The binder covers a largely hydrophobic surface of V-type ATP synthase subunit F from a Clostridiaceae bacterium, made of several strands and the helices and loops beside them. It is an 84-residue minibinder that meets this surface mainly with its first two helices. All structures and binding effects here are computed, not measured, and may be mistaken.

Target sequence: MAKVGVVGDLDSVIGFRALGMDVRAVRGGDEARDALTQLIKEGAAIIFLTEPLASSVQDIMDEVAEKMLPAVILIPSAGAATSIGRDRLRQSVRRATGMDILKQKLERSTETENE

Starting binder sequence: MSEEEREEAERFRRAFRRATEEQVARMRRAAKAAGIPFGEAFRLVDRYLSLAMAALRRKGYLEGIEEAIERDVEEIKEDFLRQD

Computed backbone of the complex, before any changes:
């Protein structure tokens, strides 16, 4: 069985199939939820998920975040389908890279405390 | 570049590095737990970082800090390789 899965829109994920990953091309949040759930049941160790779909499965991501497996890792989508995320720091990093940057508020609080 | 713009770029750089380190650590722990060979885990990390850098470059977020972020990424890979 594949140990690495990928969930996302077709354009973002089709190239991962050549790398031997279990690619689930989906058209929206409902399909993303089904694909993610199935990959977890099949024992995937690492699951890449394109960032635009994260809000649709945030509950699943939060649930598995405390577990050793699986690691759900956000990746950028191939299209800048919309660059509507204005350039606020948190959203900019997330949209550009697929990473959650909520923890950078800790660094900002530390700077404030040092004044 | 204004002082405010320099400070914002540095905050972005630190946030990017922290977020990237967290994701790489999660990937490493999951790979070990699942028995994924170390070399394969590193290739996954390297690919993930390449995707992240390409996205930053495409969006113009590297202006003024590209060399610093590239060094950050290399250090993250070096740290990963030391954990064999």
């Amino acid at each position: 069985m594949a140990k690495v899965g990928v969930v996302g829109d077709l354009d973002s994920v089709i190239g991962f199939r050549a790398l031997g990953m279990d690619v689930r091309a989906v058209r929206g949040g409902d399909e993303a939820r089904d694909a993610l759930t199935q990959l977890i049941k099949e024992g995937a160790a690492i699951i890449f998920l394109t960032e635009p779909l994260a809000s649709s499965v945030q509950d699943i991501m939060d649930e598995v975040a405390e577990k050793m497996l699986p690691a759900v890792i956000l990746i950028p989508s191939a299209g800048a389908a919309t660059s509507i995320g204005r350039d606020r720091l948190r959203q900019s990093v997330r949209r550009a890279t697929g990473m959650d940057i909520l923890k950078q508020k800790l660094e900002r609080s530390t700077e404030t405390e040092n004044e | 570049m204004s002082e405010e713009e320099r400070e914002e770029a540095e905050r972005f750089r630190r946030a990017f590095r922290r977020a990237t380190e967290e994701q790489v650590a999660r990937m490493r722990r999951a790979a070990k737990a699942a028995g994924i060979p170390f070399g394969e885990a590193f290739r996954l990390v390297d690919r993930y970082l390449s995707l992240a850098m390409a996205a930053l470059r495409r969006k113009g977020y590297l202006e003024g800090i590209e060399e610093a972020i590239e060094r950050d990424v290399e250090e993250i890979k070096e740290d990963f390789l030391r954990q064999d």

At the start, the binder's Met27 and Tyr48 rest on the target's strand residues Phe48 and Ile73, while its Phe12 and Phe16 reach a target helix at Val93 and Thr97. Each step makes substitutions in the template, meaning the best design so far, and is judged against it.

## Step 1: positions 15 and 22

Ala15Val with Glu22Arg is predicted to weaken binding. Neither position in the binder's first helix had a steady contact, and the new side chains only graze the target, Val15 at Arg94 and Arg22 at Met99. The binder's Arg11 also comes close to the target's Arg90, so repulsion may outweigh these small gains. The template is unchanged.

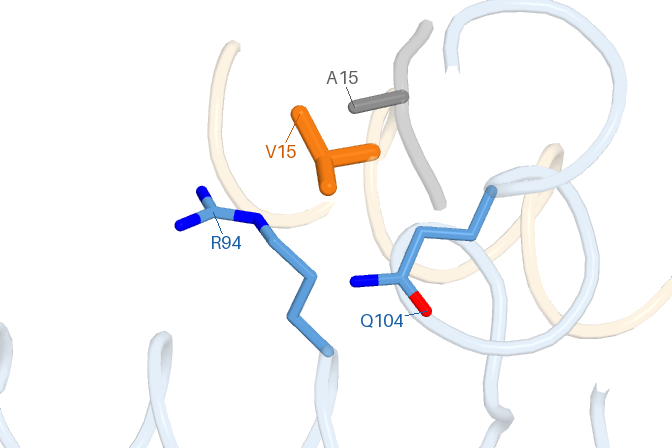
Ala15Val near the target's Arg94 and Gln104, with the old side chain gray, the new one orange and target residues blue. Only one of the repeated predictions is pictured each time, with dashes for its possible hydrogen bonds; some don't hold up in repeat predictions, and the text doesn't count them.

## Step 2: positions 12 and 48

With Phe12Tyr and Tyr48Val, predicted affinity decreases. Tyr12 only brushes the target's Val93, where phenylalanine packed. In the second helix, Val48 keeps the target's Phe48 but loses Ile73 and Ile75, as might be expected of a much shorter side chain. The binder shifts and picks up contacts with the target's Pro76 and Ser77, apparently too little to compensate. Both substitutions are dropped.

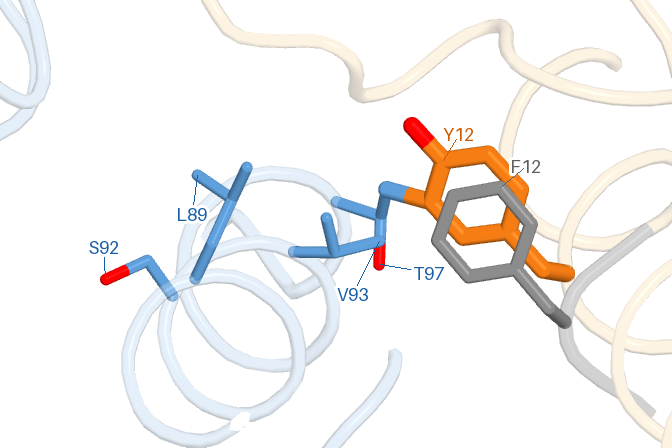
Phe12Tyr beside the target's Leu89, Ser92, Val93 and Thr97.

## Step 3: position 12

Phe12Tyr alone is predicted to be harmful. The binder moves, and Tyr12 has no steady contact with Val93 or any other target residue. The added hydroxyl may be awkward against a nonpolar partner. This substitution could account for some of the previous step's loss, leaving the cost of Tyr48Val uncertain. Phe12 stays.

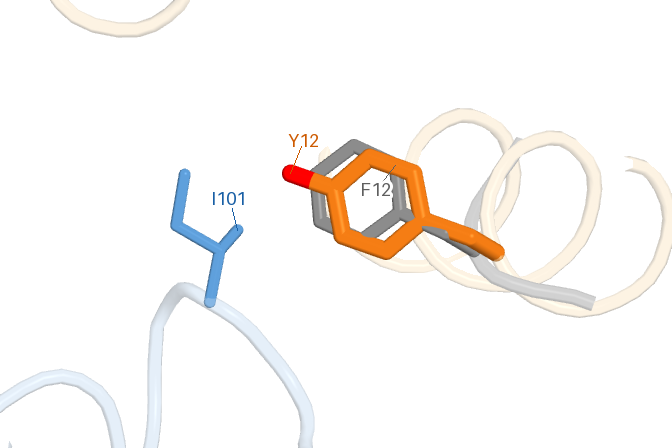
Phe12Tyr with the target's Ile101, the old binder laid onto the new pose.

## Step 4: position 52

The Ala52Gln variant is predicted to bind more tightly. Alanine, in the second helix, had no steady contact. In an adjusted pose, glutamine lightly touches the target's Leu74, Ile75 and Pro76, where a strand runs into a loop. Its length and its amide, which can pair with exposed backbone, plausibly suit this edge. Gln52 enters the template.

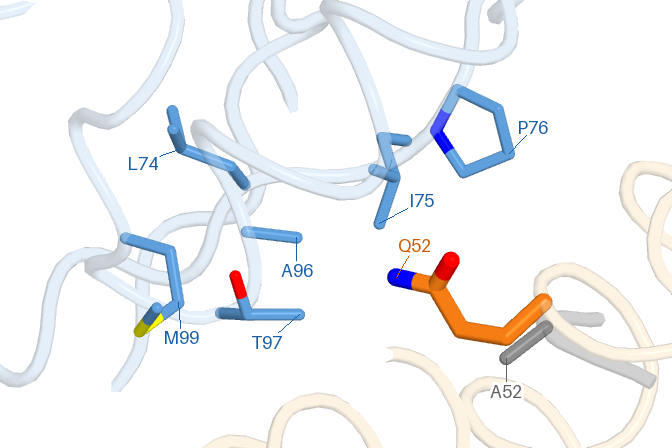
Ala52Gln next to the target's Leu74, Ile75 and Pro76.

## Step 5: positions 34 and 61

Ala34Leu together with Tyr61Phe is predicted to be severely damaging. The variant cannot be placed on the target with confidence, so its contacts are unknown. In the template, the backbone of Ala34 hydrogen-bonds to the target's Lys3, and the loop residue Tyr61 lies against the target's Leu89 and Arg90. Leucine may crowd the first site, but either substitution could be responsible. Neither is kept.

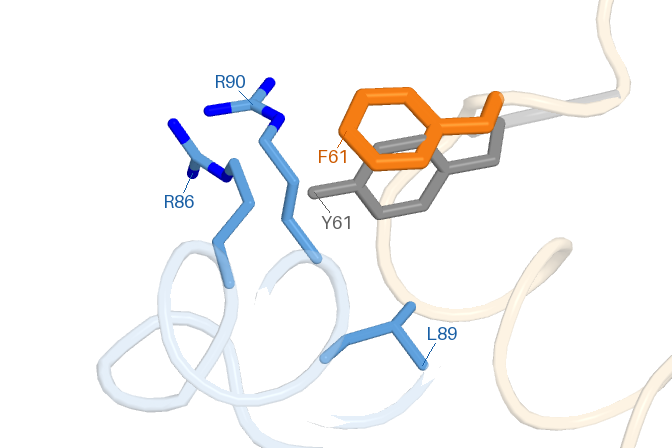
Tyr61Phe by the target's Arg86, Leu89 and Arg90, the variant laid onto the template's pose.

## Step 6: positions 27 and 34

Predicted affinity decreases sharply with Met27Tyr and Ala34Asp, and again no reliable pose emerges. The template's flexible Met27 fits against the target's Phe48 and Ile73, where a rigid ring may lack room. Aspartate, meanwhile, is a poor helix former and adds charge where the binder's backbone meets the target's Lys3. The two effects cannot be separated, and the template stands.

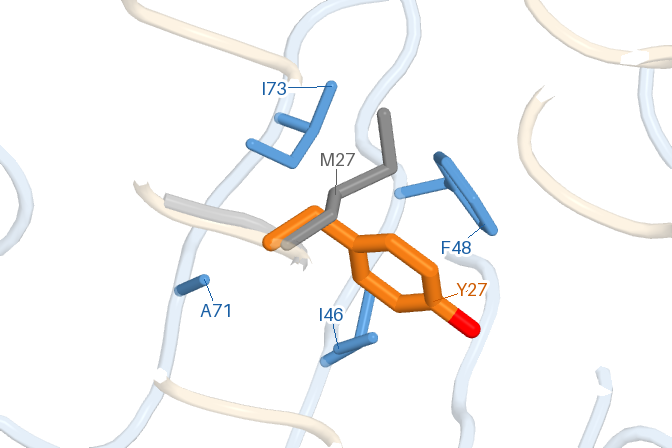
Met27Tyr by the target's Ile46, Phe48, Ala71 and Ile73, the variant laid onto the template's pose.

## Step 7: positions 16 and 31

The binder carrying Phe16Ile and Ala31Lys is predicted to bind much more weakly. Ile16 loses the packing that phenylalanine had on the target's Val93, and Lys31 gives up alanine's light touch on the target's Ile46. The binder's Tyr48 also comes off the target's Phe48, suggesting that the disturbance reaches the hydrophobic center. The pair is discarded.

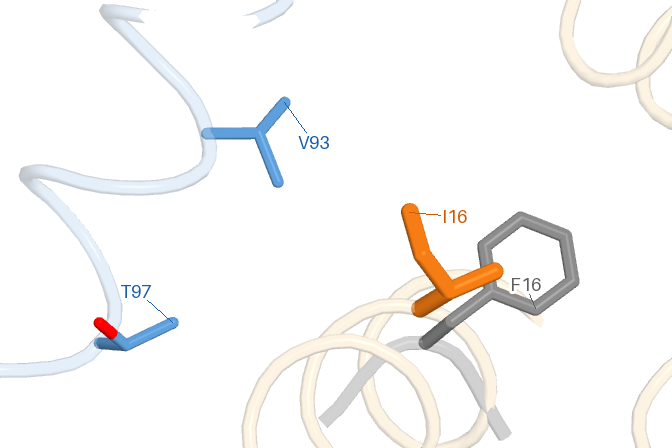
Phe16Ile opposite the target's Val93 and Thr97.

## Step 8: position 16

Phe16Ser is predicted to be harmless, leaving binding about the same. This is despite serine losing the target's Val93 and the binder's Arg26 slipping off the target's Ala71. The ring at position 16 therefore seems dispensable, which casts suspicion on Ala31Lys in the previous step, although isoleucine could have a cost of its own. With no gain, the template retains Phe16.

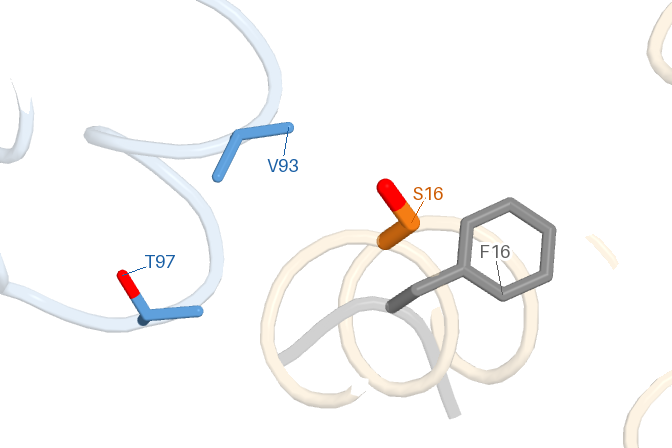
Phe16Ser opposite the target's Val93 and Thr97.

## Step 9: position 59

Lys59Ala is predicted to be tolerated, with little change either way. Lysine, in the second helix, lay along the target's Arg86 and Leu89. Alanine packs on Leu89 and Arg90, and its backbone hydrogen-bonds to Arg90. Elsewhere, the binder's Arg26 gains the target's Ile73, but its Phe12 and Phe16 leave Val93 and its Tyr61 leaves Leu89. Gains and losses appear to cancel, and Lys59 remains.

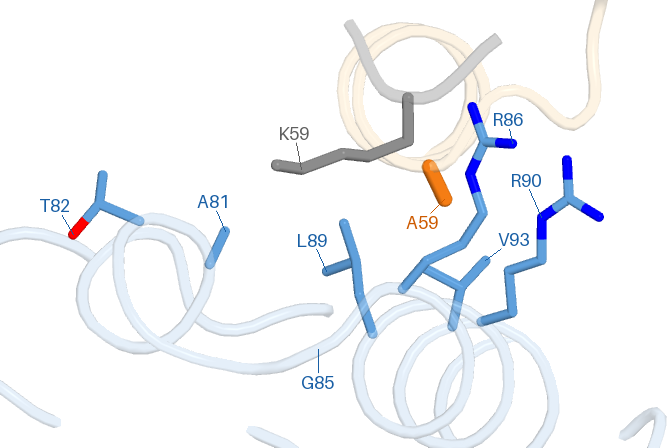
Lys59Ala among the target's Arg86, Leu89, Arg90 and Val93.

## Step 10: positions 15 and 23

Combining Ala15Val with Gln23His is predicted to weaken binding. Val15 packs on the target's Leu89 and Val93, whereas alanine just touched Thr97, but the binder's Phe16 loses Val93. His23 trades glutamine's contact with the target's Ile73 for Met99, and the binder's Arg26 picks up Ile73. These exchanges do not clearly explain the decrease. Valine at 15 has now appeared in two poorer designs, though never alone, and the template is unchanged.

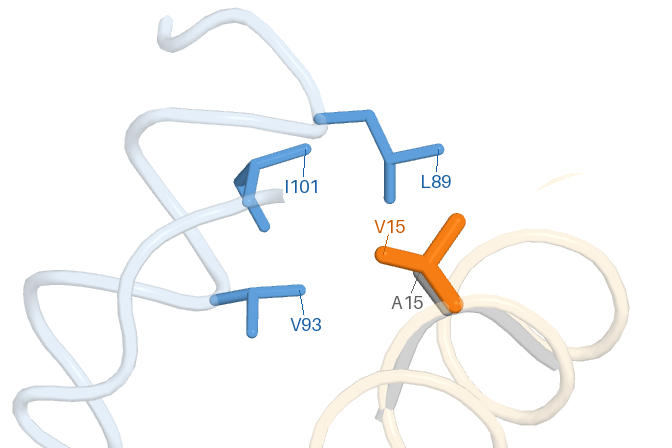
Ala15Val with the target's Leu89, Val93 and Ile101, the old binder laid onto the new pose.

## Step 11: positions 26 and 27

Arg26Leu plus Met27Trp is predicted to be very harmful, and the modelled complex is too uncertain to interpret. In the template, Arg26 packs on the target's Ala71 and hydrogen-bonds to the backbone of Val72, a bond that leucine's side chain cannot form. Tryptophan puts a still larger ring than tyrosine where Met27 meets the target's Phe48 and Ile73. Either could spoil the fit along the strands, and both are rejected.

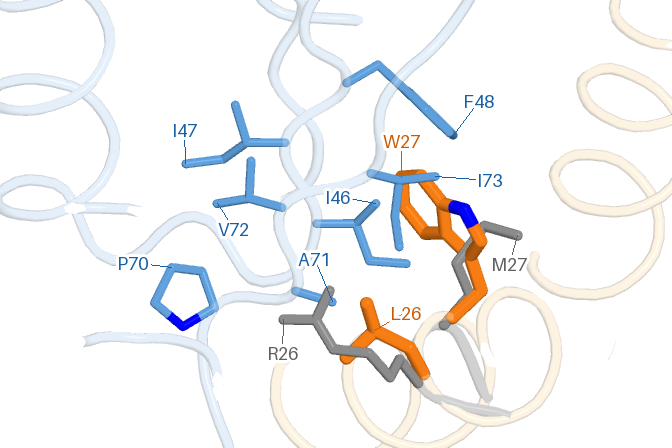
Arg26Leu and Met27Trp by the target's Phe48, Ala71, Val72 and Ile73, the variant laid onto the template's pose.

## Step 12: positions 12 and 34

With Phe12Leu and Ala34Glu, the binder is predicted to bind far more weakly, and its position on the target is unresolved. Leucine offers less surface than the Phe12 ring that lay on the target's Val93. Glutamate might seem a natural partner for the target's Lys3, but Ala34 made that contact through its backbone, and there may be no space for a longer side chain. Neither substitution is carried forward.

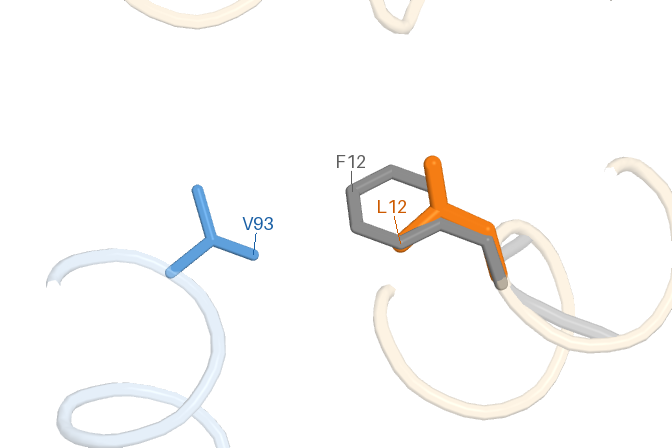
Phe12Leu near the target's Val93, the variant laid onto the template's pose.

## Step 13: positions 36 and 56

Ile36Val and Leu56Ile together are predicted to weaken binding greatly. In the loop after the first helix, Val36 only skims the target's Lys3, against which isoleucine packed. Ile56, in the second helix, loses leucine's faint contact with the target's Leu89. The pose changes and the binder's Phe16 leaves the target's Val93. The loss is large for such conservative changes, perhaps because they also alter the binder's own packing. The template stands.

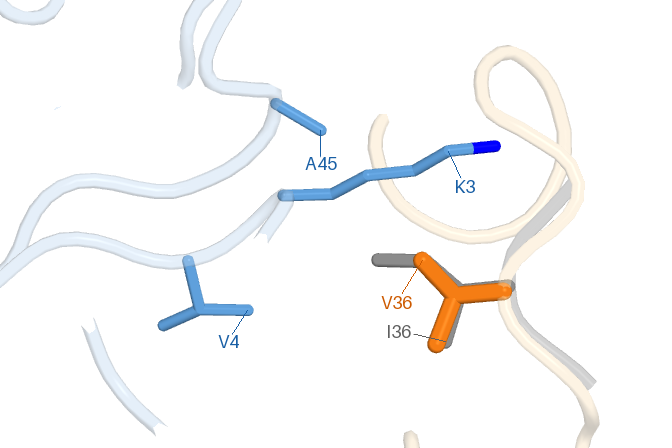
Ile36Val beside the target's Lys3, Val4 and Ala45.

## Step 14: positions 15 and 61

Predicted affinity increases with Ala15Glu and Tyr61Leu. Where alanine just touched the target's Thr97, Glu15 forms a salt bridge with Arg94 and packs on Met99. Leu61 keeps tyrosine's contacts with the target's Leu89 and Arg90 and adds Arg86. The binder's Phe16, Ala19 and Lys59 also gain contacts, with Thr97, Met99 and Ser92 respectively. An acid and an aliphatic side chain plausibly suit a helix that mixes arginines with nonpolar residues, although their separate shares are unknown. Both join the template.

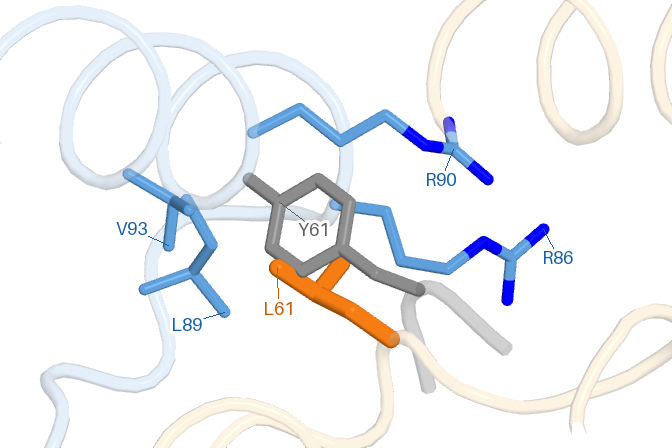
Tyr61Leu against the target's Arg86, Leu89, Arg90 and Val93.

## Step 15: positions 30 and 34

Ala30Glu with Ala34Pro is predicted to be highly damaging, and yields no trustworthy pose. The template's Ala30 sits lightly among the target's Ala45, Ile46, Met68, Leu69 and Ala71, and its Ala34 just reaches Ala45. Glutamate would probably bury a charge in this nonpolar patch, while proline would tend to distort the first helix. Both alanines are retained.

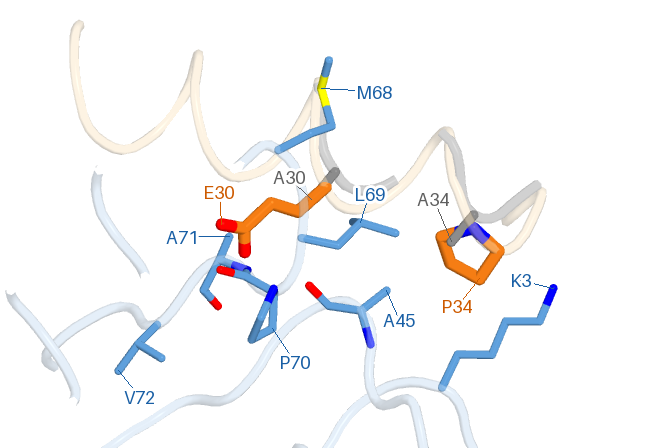
Ala30Glu and Ala34Pro by the target's Ala45, Met68, Leu69 and Ala71, the variant laid onto the template's pose.

## Step 16: positions 23 and 47

The pairing of Gln23Asp and Arg47Leu is predicted to be advantageous. Asp23 packs on the target's Ile73, where glutamine only grazed Ile73 and Thr97. Leu47 brushes the target's Leu19 and Met21, as arginine did Phe16 and Leu19. Removing a charge from that nonpolar patch may help. However, the binder's Phe16, Ala19 and Tyr48 lose the target's Thr97, Met99 and Ile75 respectively, so the contacts do not fully explain the gain. Both substitutions are kept.

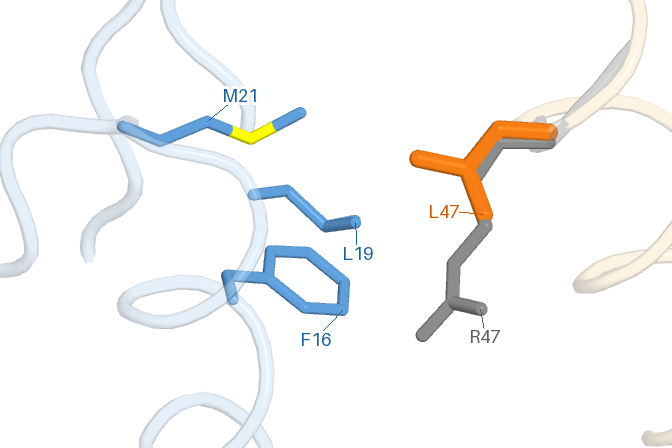
Arg47Leu near the target's Phe16, Leu19 and Met21.

## The resulting design

The best design overall carries Ala15Glu, Gln23Asp, Arg47Leu, Ala52Gln and Tyr61Leu. It is predicted to bind far more tightly than the starting binder, and its interface is modelled with confidence.

Final binder sequence: MSEEEREEAERFRREFRRATEEDVARMRRAAKAAGIPFGEAFRLVDLYLSLQMAALRRKGLLEGIEEAIERDVEEIKEDFLRQD

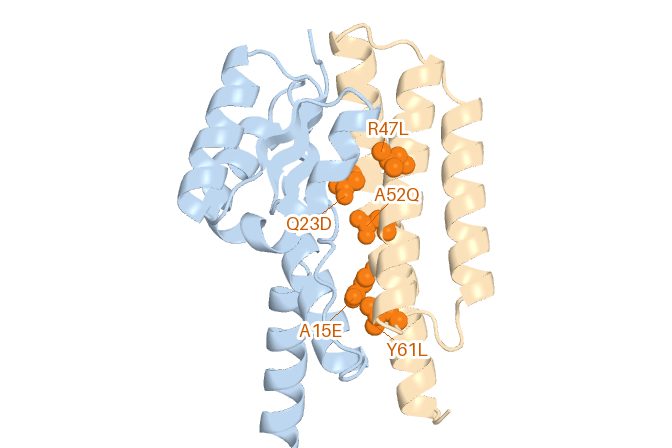
The final complex, with the target pale blue, the binder pale orange and the side chains that differ from the start as orange spheres.

## What this target wants

The predictions favor a hydrophobic center, with the binder's Met27 and Tyr48 on the target's Phe48 and Ile73, flanked by its Leu44 on Val4 and its Leu51 on Phe16, Ile75 and Pro76. Around this they favor long polar side chains that reach target backbone. In the final model, the binder's Arg26 hydrogen-bonds to Val72, its Gln52 to Leu74 and its Arg58 to Ser77. The best design also has a short acid at 23 and a leucine at 47, though these were only tested together.

Along the target's arginine-rich helix, the favored combination is Glu15 paired with Arg94, Leu61 on Arg86 and Leu89, and phenylalanine rather than tyrosine at 12, which ends up on Arg90. Binder positions 16 and 59 appear to accept smaller residues.

The predictions argue against bulk or charge at the binder's Ala30, Ala31 and Ala34, rings at 27, shortening Ile36 or Tyr48, and replacing Arg26 or Leu56. Each of these warnings comes from paired substitutions and is therefore an inference. The most consistent concerns position 34, where every design that replaced alanine lost a dependable pose.